Scientist: The target is the bacterial arsenite efflux transporter metallochaperone ArsD: MKTIEIFDPSLCCSTGVCGPSVDTDLMRIASSLDKLKKQGAIILRHNLNTEPQAYIDHPLVNEQLTKFGVDILPITVVDGEIVLTKKYPTDAQLENWTGLTI

The starting nanobody, numbered sequentially like the target, is: EVQLVESGGGLVQPGGSLRLSCTASGMISDNFIMGWYRQAPGNQRELAATINSDDIIHYADSVKGRFTISRDKNTVYLQMNSLKPEDTAVYYCHLVIFGRGIPLTNYWGQGTQVTVSS

This is the structural model for those sequences.
Amino acid sequence: MKTIEIFDPSLCCSTGVCGPSVDTDLMRIASSLDKLKKQGAIILRHNLNTEPQAYIDHPLVNEQLTKFGVDILPITVVDGEIVLTKKYPTDAQLENWTGLTI
Amino acid sequence: EVQLVESGGGLVQPGGSLRLSCTASGMISDNFIMGWYRQAPGNQRELAATINSDDIIHYADSVKGRFTISRDKNTVYLQMNSLKPEDTAVYYCHLVIFGRGIPLTNYWGQGTQVTVSS
């Protein structure tokens, strides 16, 4: 089972329900990650505003932000390697990395 | 070079108010996060409040509803109302600068003591 880290942009909330319109992809990813964590998956999620140290301390993530700016976020890291930028993983990708079913 | 100038700490009675300010100079990017962390004796430094260059704000649960963070350009303010003895700590201004061509970097103020005396 692989370790998954998601480096979010500066979101006002991780669930996508903080404005007059709902961000359904943020709702989906929050729900899918919660279901996998409840099955024992090792998943960490970071917000740039509240956890900037996580981004600073990750050389690959810091390098991407330095090269491309914040539009590169979100970034998904699996077992220390960047596997996805600019979008959240699909449920199929999450299932493949964890070996679990959403 | 980036410099942070803090002010506004002091001694106050429970229920009182204080206003902290922090001005950042020498910044080379319009993309930043500013805020306040605090550290009580024997504890780890913890987030109190942040505001970024797009005015997206976060508060720690322990201060939500009592503290208000605001920004005027490169100056951030923390209005602390309804202060409690557990708010006693050294408050550090915190700045993160980032952007294309600029590696993410932390900067910390010298800290200002806030003491709430029961």

Colleague: All structures and binding effects here are computed predictions, not measurements.

Scientist: Take G101->K with L104->G in the binder's CDR3. G101 makes a backbone hydrogen bond with target T66, while L104 packs against target Y55, I56 and L65 and bonds to N62 through its backbone.

Colleague: The pair is expected to hurt. Both backbone bonds survive, but glycine gives up all the leucine's packing. That is a plausible cause, though the lysine may contribute. The starting design remains the template for further substitutions.

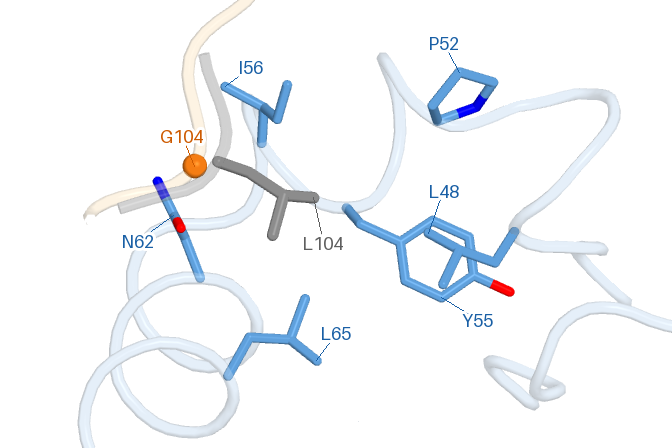
L104->G, with the old side chain in gray, the new residue in orange and target residues, including Y55, I56 and L65, in blue. In every panel, a dashed line is a polar contact in that particular model; the text goes by what most predictions agree on, which may be fewer bonds.

Scientist: What about I102->V? That CDR3 isoleucine only grazes target T66.

Colleague: Predicted binding is essentially unchanged, so the template stays. Valine grazes T66 too, suggesting that the missing carbon matters little.

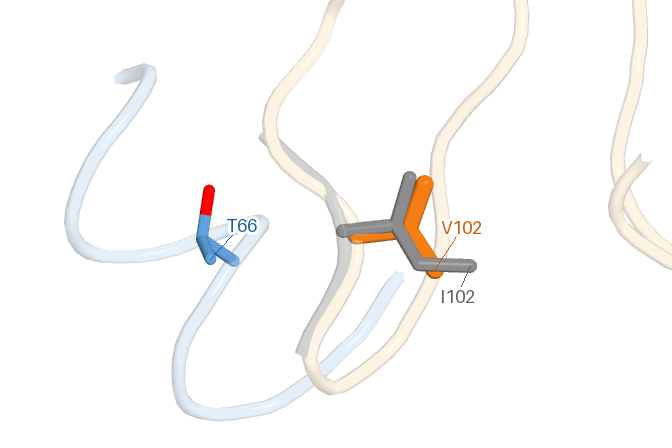
I102->V beside target T66.

Scientist: Next door, P103 rests on target T66. How does P103->L fare?

Colleague: The modelled interface is about as good, and proline stays. Leucine only brushes target N62 and T66, so the proline ring seems dispensable.

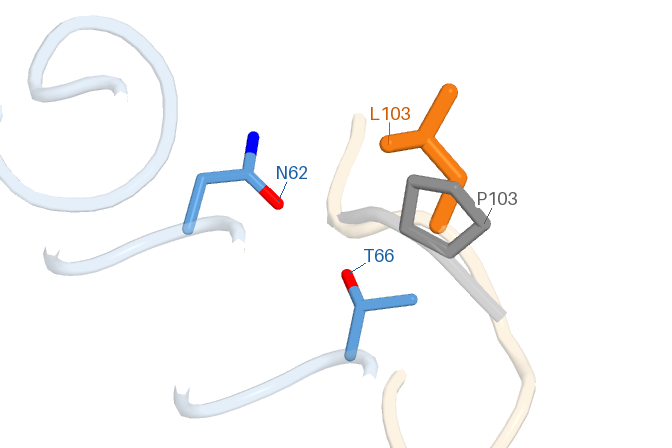
P103->L with target N62 and T66.

Scientist: And L104->N alone, replacing the leucine that lies against target Y55, I56 and L65?

Colleague: That mutant is a much poorer predicted binder. Asparagine hydrogen-bonds to target N62 and T66 but leaves the hydrophobic patch. The new bonds probably cannot repay that loss, since polar groups must shed water to form them.

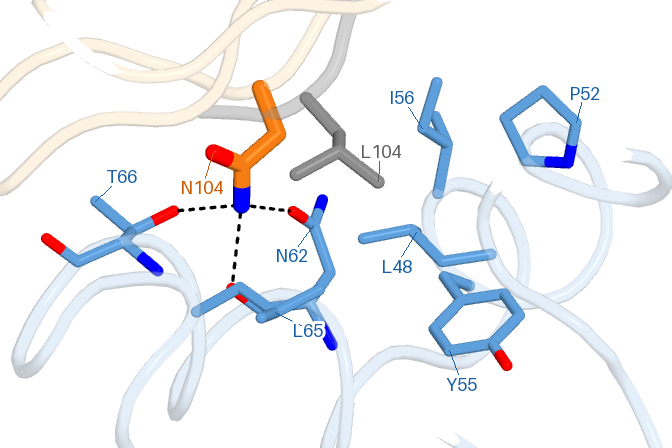
L104->N among target Y55, I56, N62, L65 and T66.

Scientist: Consider F98->Y with R100->S in CDR3. F98 packs against target L48 and V70, and R100 lightly touches T66, K67 and G69.

Colleague: Together they are expected neither to help nor to hurt, and neither is kept. Tyrosine preserves the ring's contacts, and serine bonds to the backbone of target K67 without evident net gain.

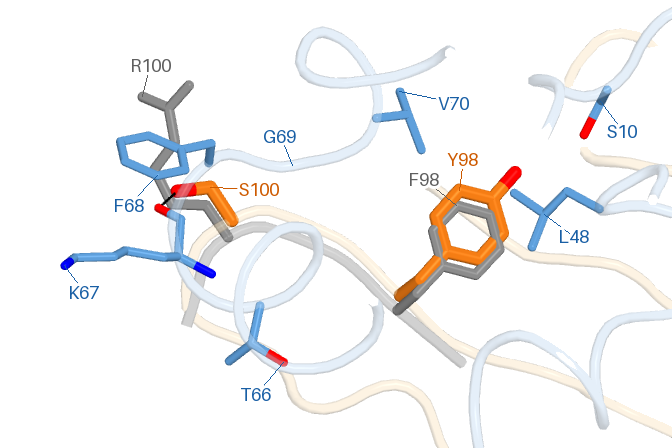
F98->Y and R100->S near target L48, K67 and V70.

Scientist: What if I102, with its glancing contact to target T66, turns polar through I102->T?

Colleague: Predicted binding holds level, and the template is unchanged. Threonine also just skims T66, which fits a position at the edge of the interface.

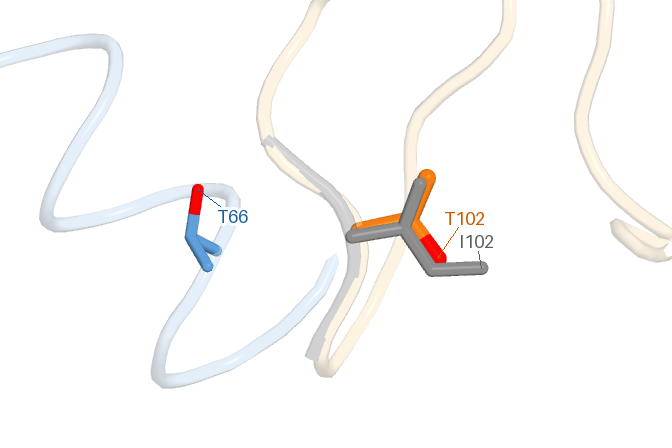
I102->T next to target T66.

Scientist: Now S53->Y in CDR2 with N106->I in CDR3. S53 has no steady target contact, while N106 hydrogen-bonds to target Q53 and packs against target I56.

Colleague: The modelled interface improves, and this becomes the template. Isoleucine packs against target P52, Q53 and I56, while tyrosine barely reaches V70. Binder R100 also settles against target F68, although binder H58 and L104 lose their hydrogen bonds. Broader nonpolar contact may explain the gain, but neither substitution can be credited alone.

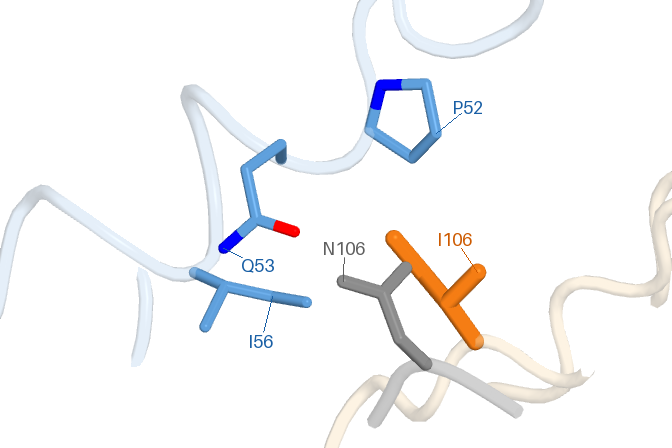
N106->I against target P52, Q53 and I56.

Scientist: From there, what do Y53->H and R100->E do? Y53 skims target V70, and R100 lies against F68.

Colleague: They are predicted to impair binding. Histidine has no steady contact, and glutamate still packs against F68. Charge reversal or the loss of tyrosine could be responsible; the contacts do not settle it.

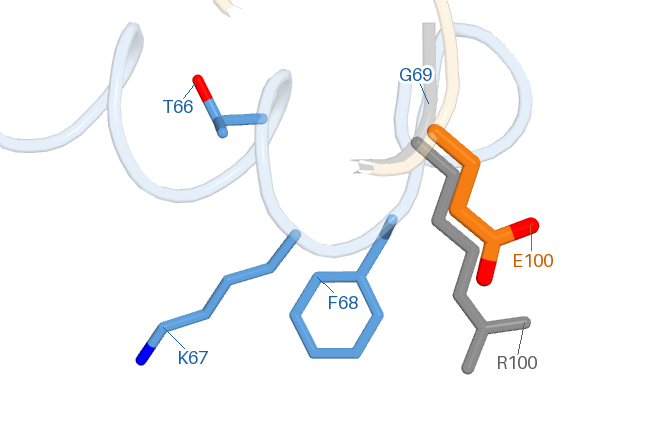
R100->E near target T66, K67, F68 and G69.

Scientist: How about Y53->W with L104->T? Y53 has that light touch on target V70, and L104 now packs only against target I56.

Colleague: This is expected to hurt badly. No reliable binding arrangement emerges, so there are no new contacts to interpret. A small polar residue at 104 would fit the earlier trouble there, but the bulky tryptophan could also be at fault.

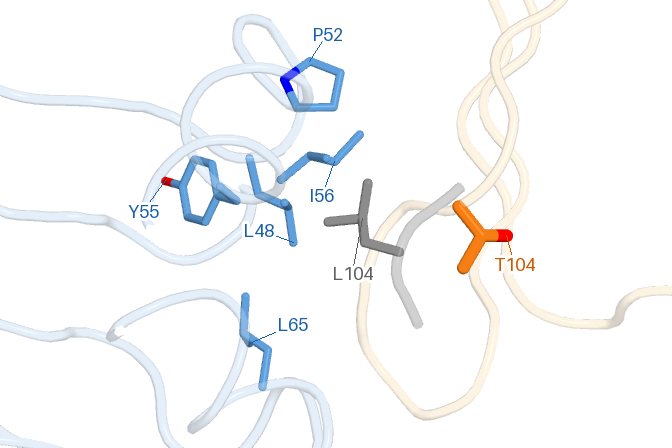
L104->T with target L48, P52, Y55, I56 and L65.

Scientist: Suppose N52->Y in CDR2 comes with L104->W. In this template N52 hydrogen-bonds to target S10, and L104 rests on target I56.

Colleague: The modelled interface deteriorates sharply. Tyrosine trades the bond for packing on target S10 and L48, and tryptophan spreads across target L48, I56, L65 and V70. Meanwhile binder F98, P103 and I106 each lose a contact, so the large rings may be displacing their neighbors.

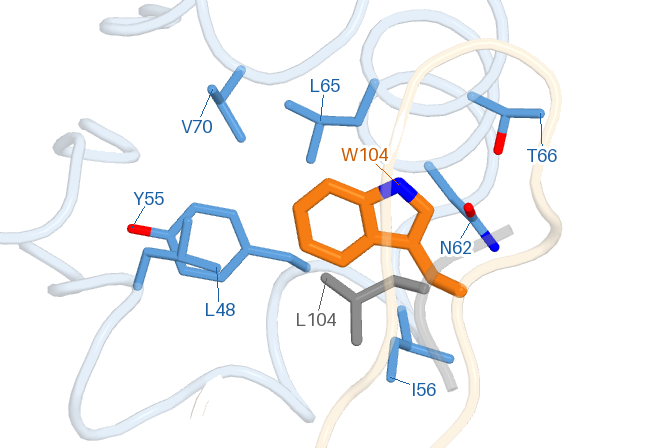
L104->W among target L48, I56, L65 and V70.

Scientist: In CDR1, I33 packs against target L48 and N49. What happens with I33->R?

Colleague: It is predicted to impair binding severely, leaving no trustworthy model of the complex. A long, charged side chain probably fits poorly where a compact hydrophobic one meets L48.

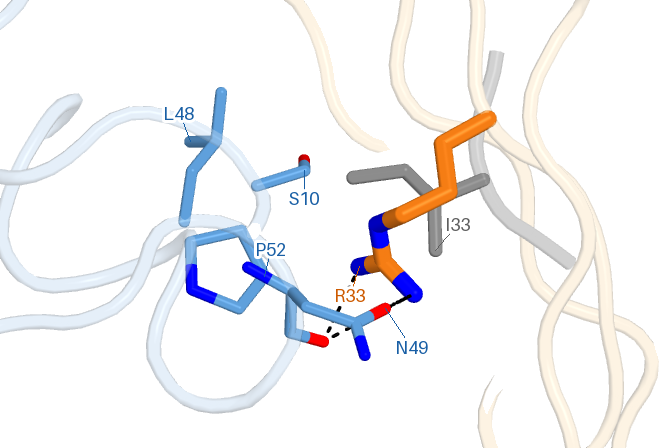
I33->R near target L48 and N49.

Scientist: And L104->F by itself, swapping the leucine on target I56 for a ring?

Colleague: The mutant is a poorer predicted binder. Phenylalanine reaches target L48, P52, Y55, I56 and L65, yet binder P103 loses its packing on target T66. The ring may shift the loop, so touching more residues need not mean fitting better.

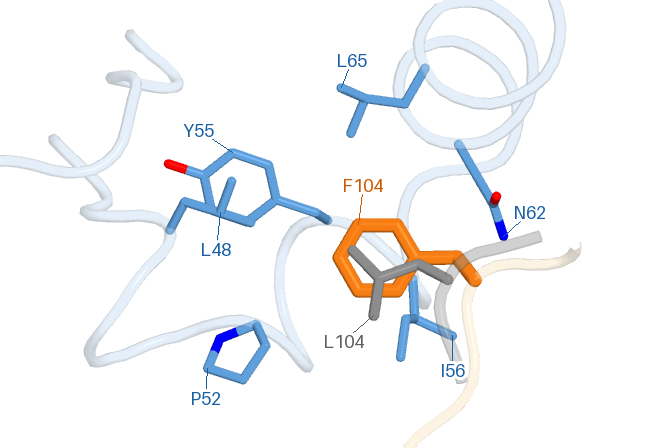
L104->F with target L48, P52, Y55, I56 and L65.

Scientist: Take I33->T with G101->R. I33 sits against target L48 and N49, and G101 has its backbone bond to T66.

Colleague: That combination is expected to hurt. Threonine bonds to N49 but loses L48, and binder I56 loses its backbone bond to N49. Arginine keeps the T66 bond. Lost hydrophobic packing may be the cause, though both mutants that replace G101 fare worse, so glycine may matter too.

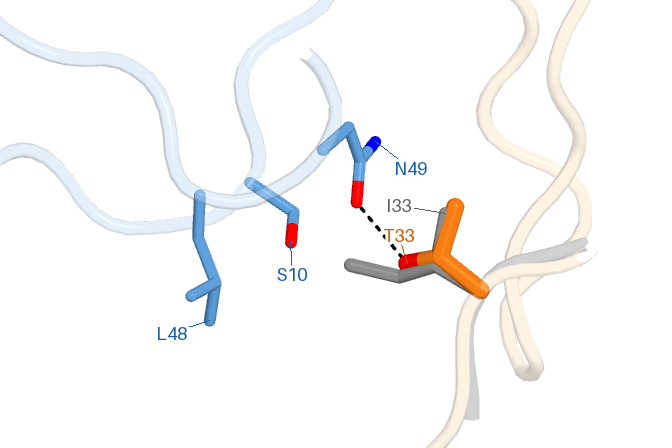
I33->T beside target S10, L48 and N49.

Scientist: What does I106->D do to a position that packs against target P52, Q53 and I56?

Colleague: Predicted binding barely moves, and isoleucine stays. Aspartate retains only target I56, but binder H58 gains hydrogen bonds to target N49 and the L11 backbone. Those may offset the lost packing, or 106 may simply be tolerant.

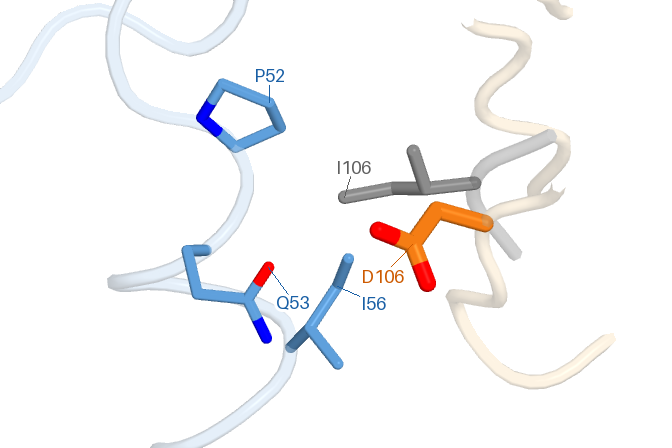
I106->D with target P52, Q53 and I56.

Scientist: In the template, H58 of CDR2 only packs against target T50. What about H58->S?

Colleague: It is predicted to improve binding and becomes the template. Serine hydrogen-bonds to target N49 and the L11 backbone, and binder T50 gains a bond to the N49 backbone. A smaller polar side chain seems to fit these target loops more readily.

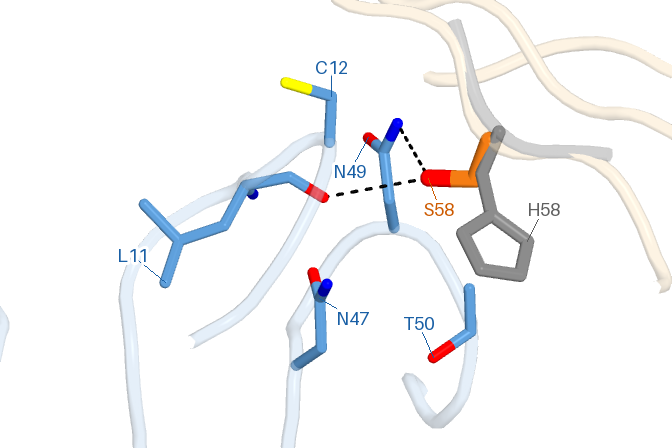
H58->S near target L11, C12, N49 and T50.

Scientist: Then S58->A with I106->D? S58 has those bonds to target L11 and N49, and I106 covers target P52, Q53 and I56.

Colleague: The result is a far poorer predicted binder. Alanine cannot make the side-chain bonds and barely meets target T50, while aspartate again keeps only target I56. Since I106->D is neutral on the previous template, suspicion falls on the missing hydroxyl, although aspartate may be tolerated only when 58 can form hydrogen bonds.

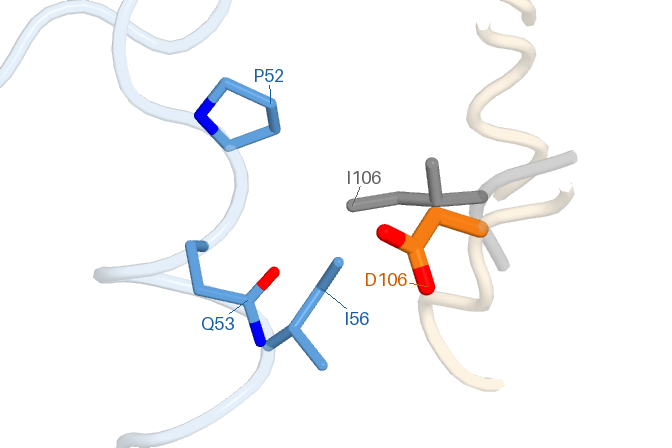
I106->D, in the mutant also carrying S58->A, beside target P52, Q53 and I56.

Scientist: How do S58->N and L104->I fare? S58 bonds to target L11 and N49, and L104 packs against target I56.

Colleague: The modelled interface improves, making this the template. Asparagine bonds to target N49 and the backbones of both L11 and C12, and packs against target T50. Isoleucine contacts target L65 as well as I56. The amide's extra bonding capacity and the isoleucine's shape could each contribute.

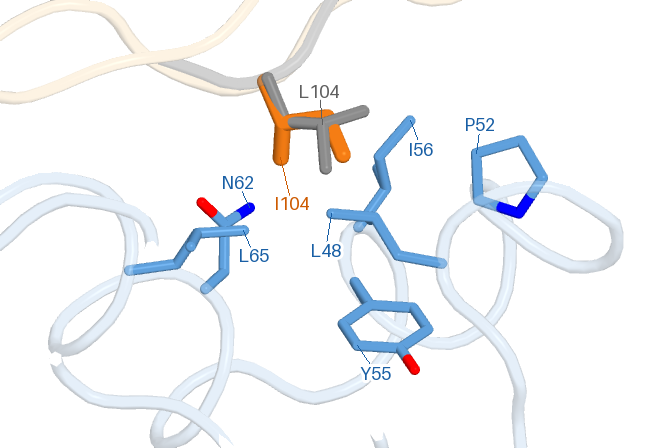
L104->I with target residues including I56 and L65.

Scientist: And F98->Y alone, where phenylalanine lies against target L48 and V70?

Colleague: It makes no real difference to predicted binding, so phenylalanine stays. Tyrosine keeps both contacts, suggesting that the ring does the work and the hydroxyl adds little.

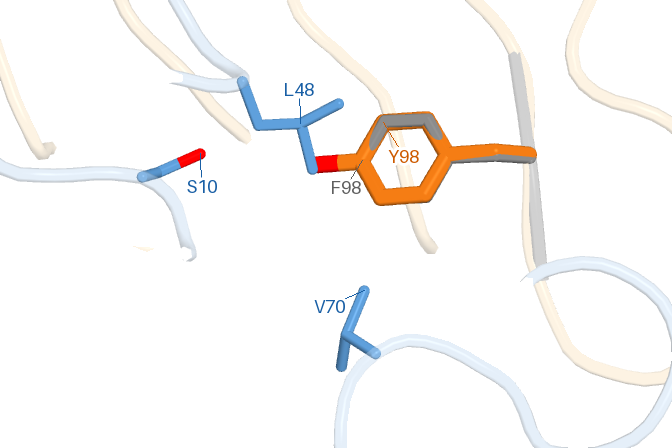
F98->Y near target S10, L48 and V70.

Scientist: Which design comes out best overall?

Colleague: The one carrying S53->Y, H58->N, L104->I and N106->I. It is a far better predicted binder than the start, and its interface is modelled with confidence. Its sequence is: EVQLVESGGGLVQPGGSLRLSCTASGMISDNFIMGWYRQAPGNQRELAATINYDDIINYADSVKGRFTISRDKNTVYLQMNSLKPEDTAVYYCHLVIFGRGIPITIYWGQGTQVTVSS

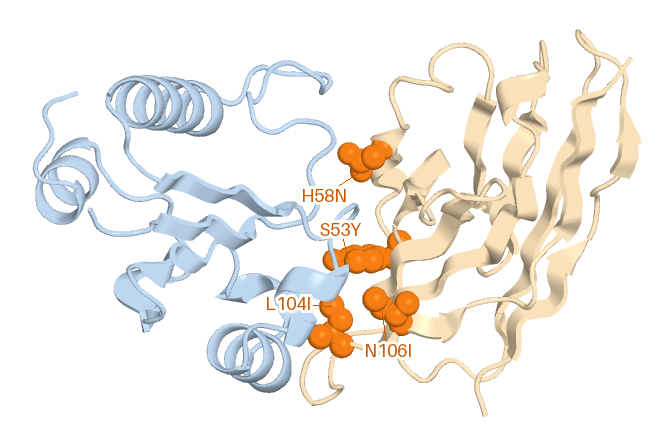
The final complex, with the target in pale blue, the binder in pale orange and side chains that differ from the start as orange spheres.

Scientist: What does this target want from a binder?

Colleague: The predictions favor hydrogen bonds to its loops alongside well-fitted hydrophobic packing. Binder 58 does best with a small polar side chain, serine or asparagine, that reaches target N49 and the backbone around L11. Nearby, binder N52 bonds to target S10, and binder I56 packs along S10 to C12.

For packing, they favor isoleucine at binder 33 against target L48, an aromatic ring at 98 against L48 and V70, and leucine or isoleucine at 104 against target I56 and L65. Binder G101 holds target T66 through its backbone. Isoleucine at 106 covers target P52, Q53 and I56, though its own contribution is uncertain, and binder 102 and 103 tolerate the substitutions tried.

They disfavor arginine at 33 and either a polar residue or an aromatic ring at 104. Less certainly, because those substitutions come in pairs, they also argue against threonine at 33, glycine at 104 and a side chain at 58 that cannot hydrogen-bond.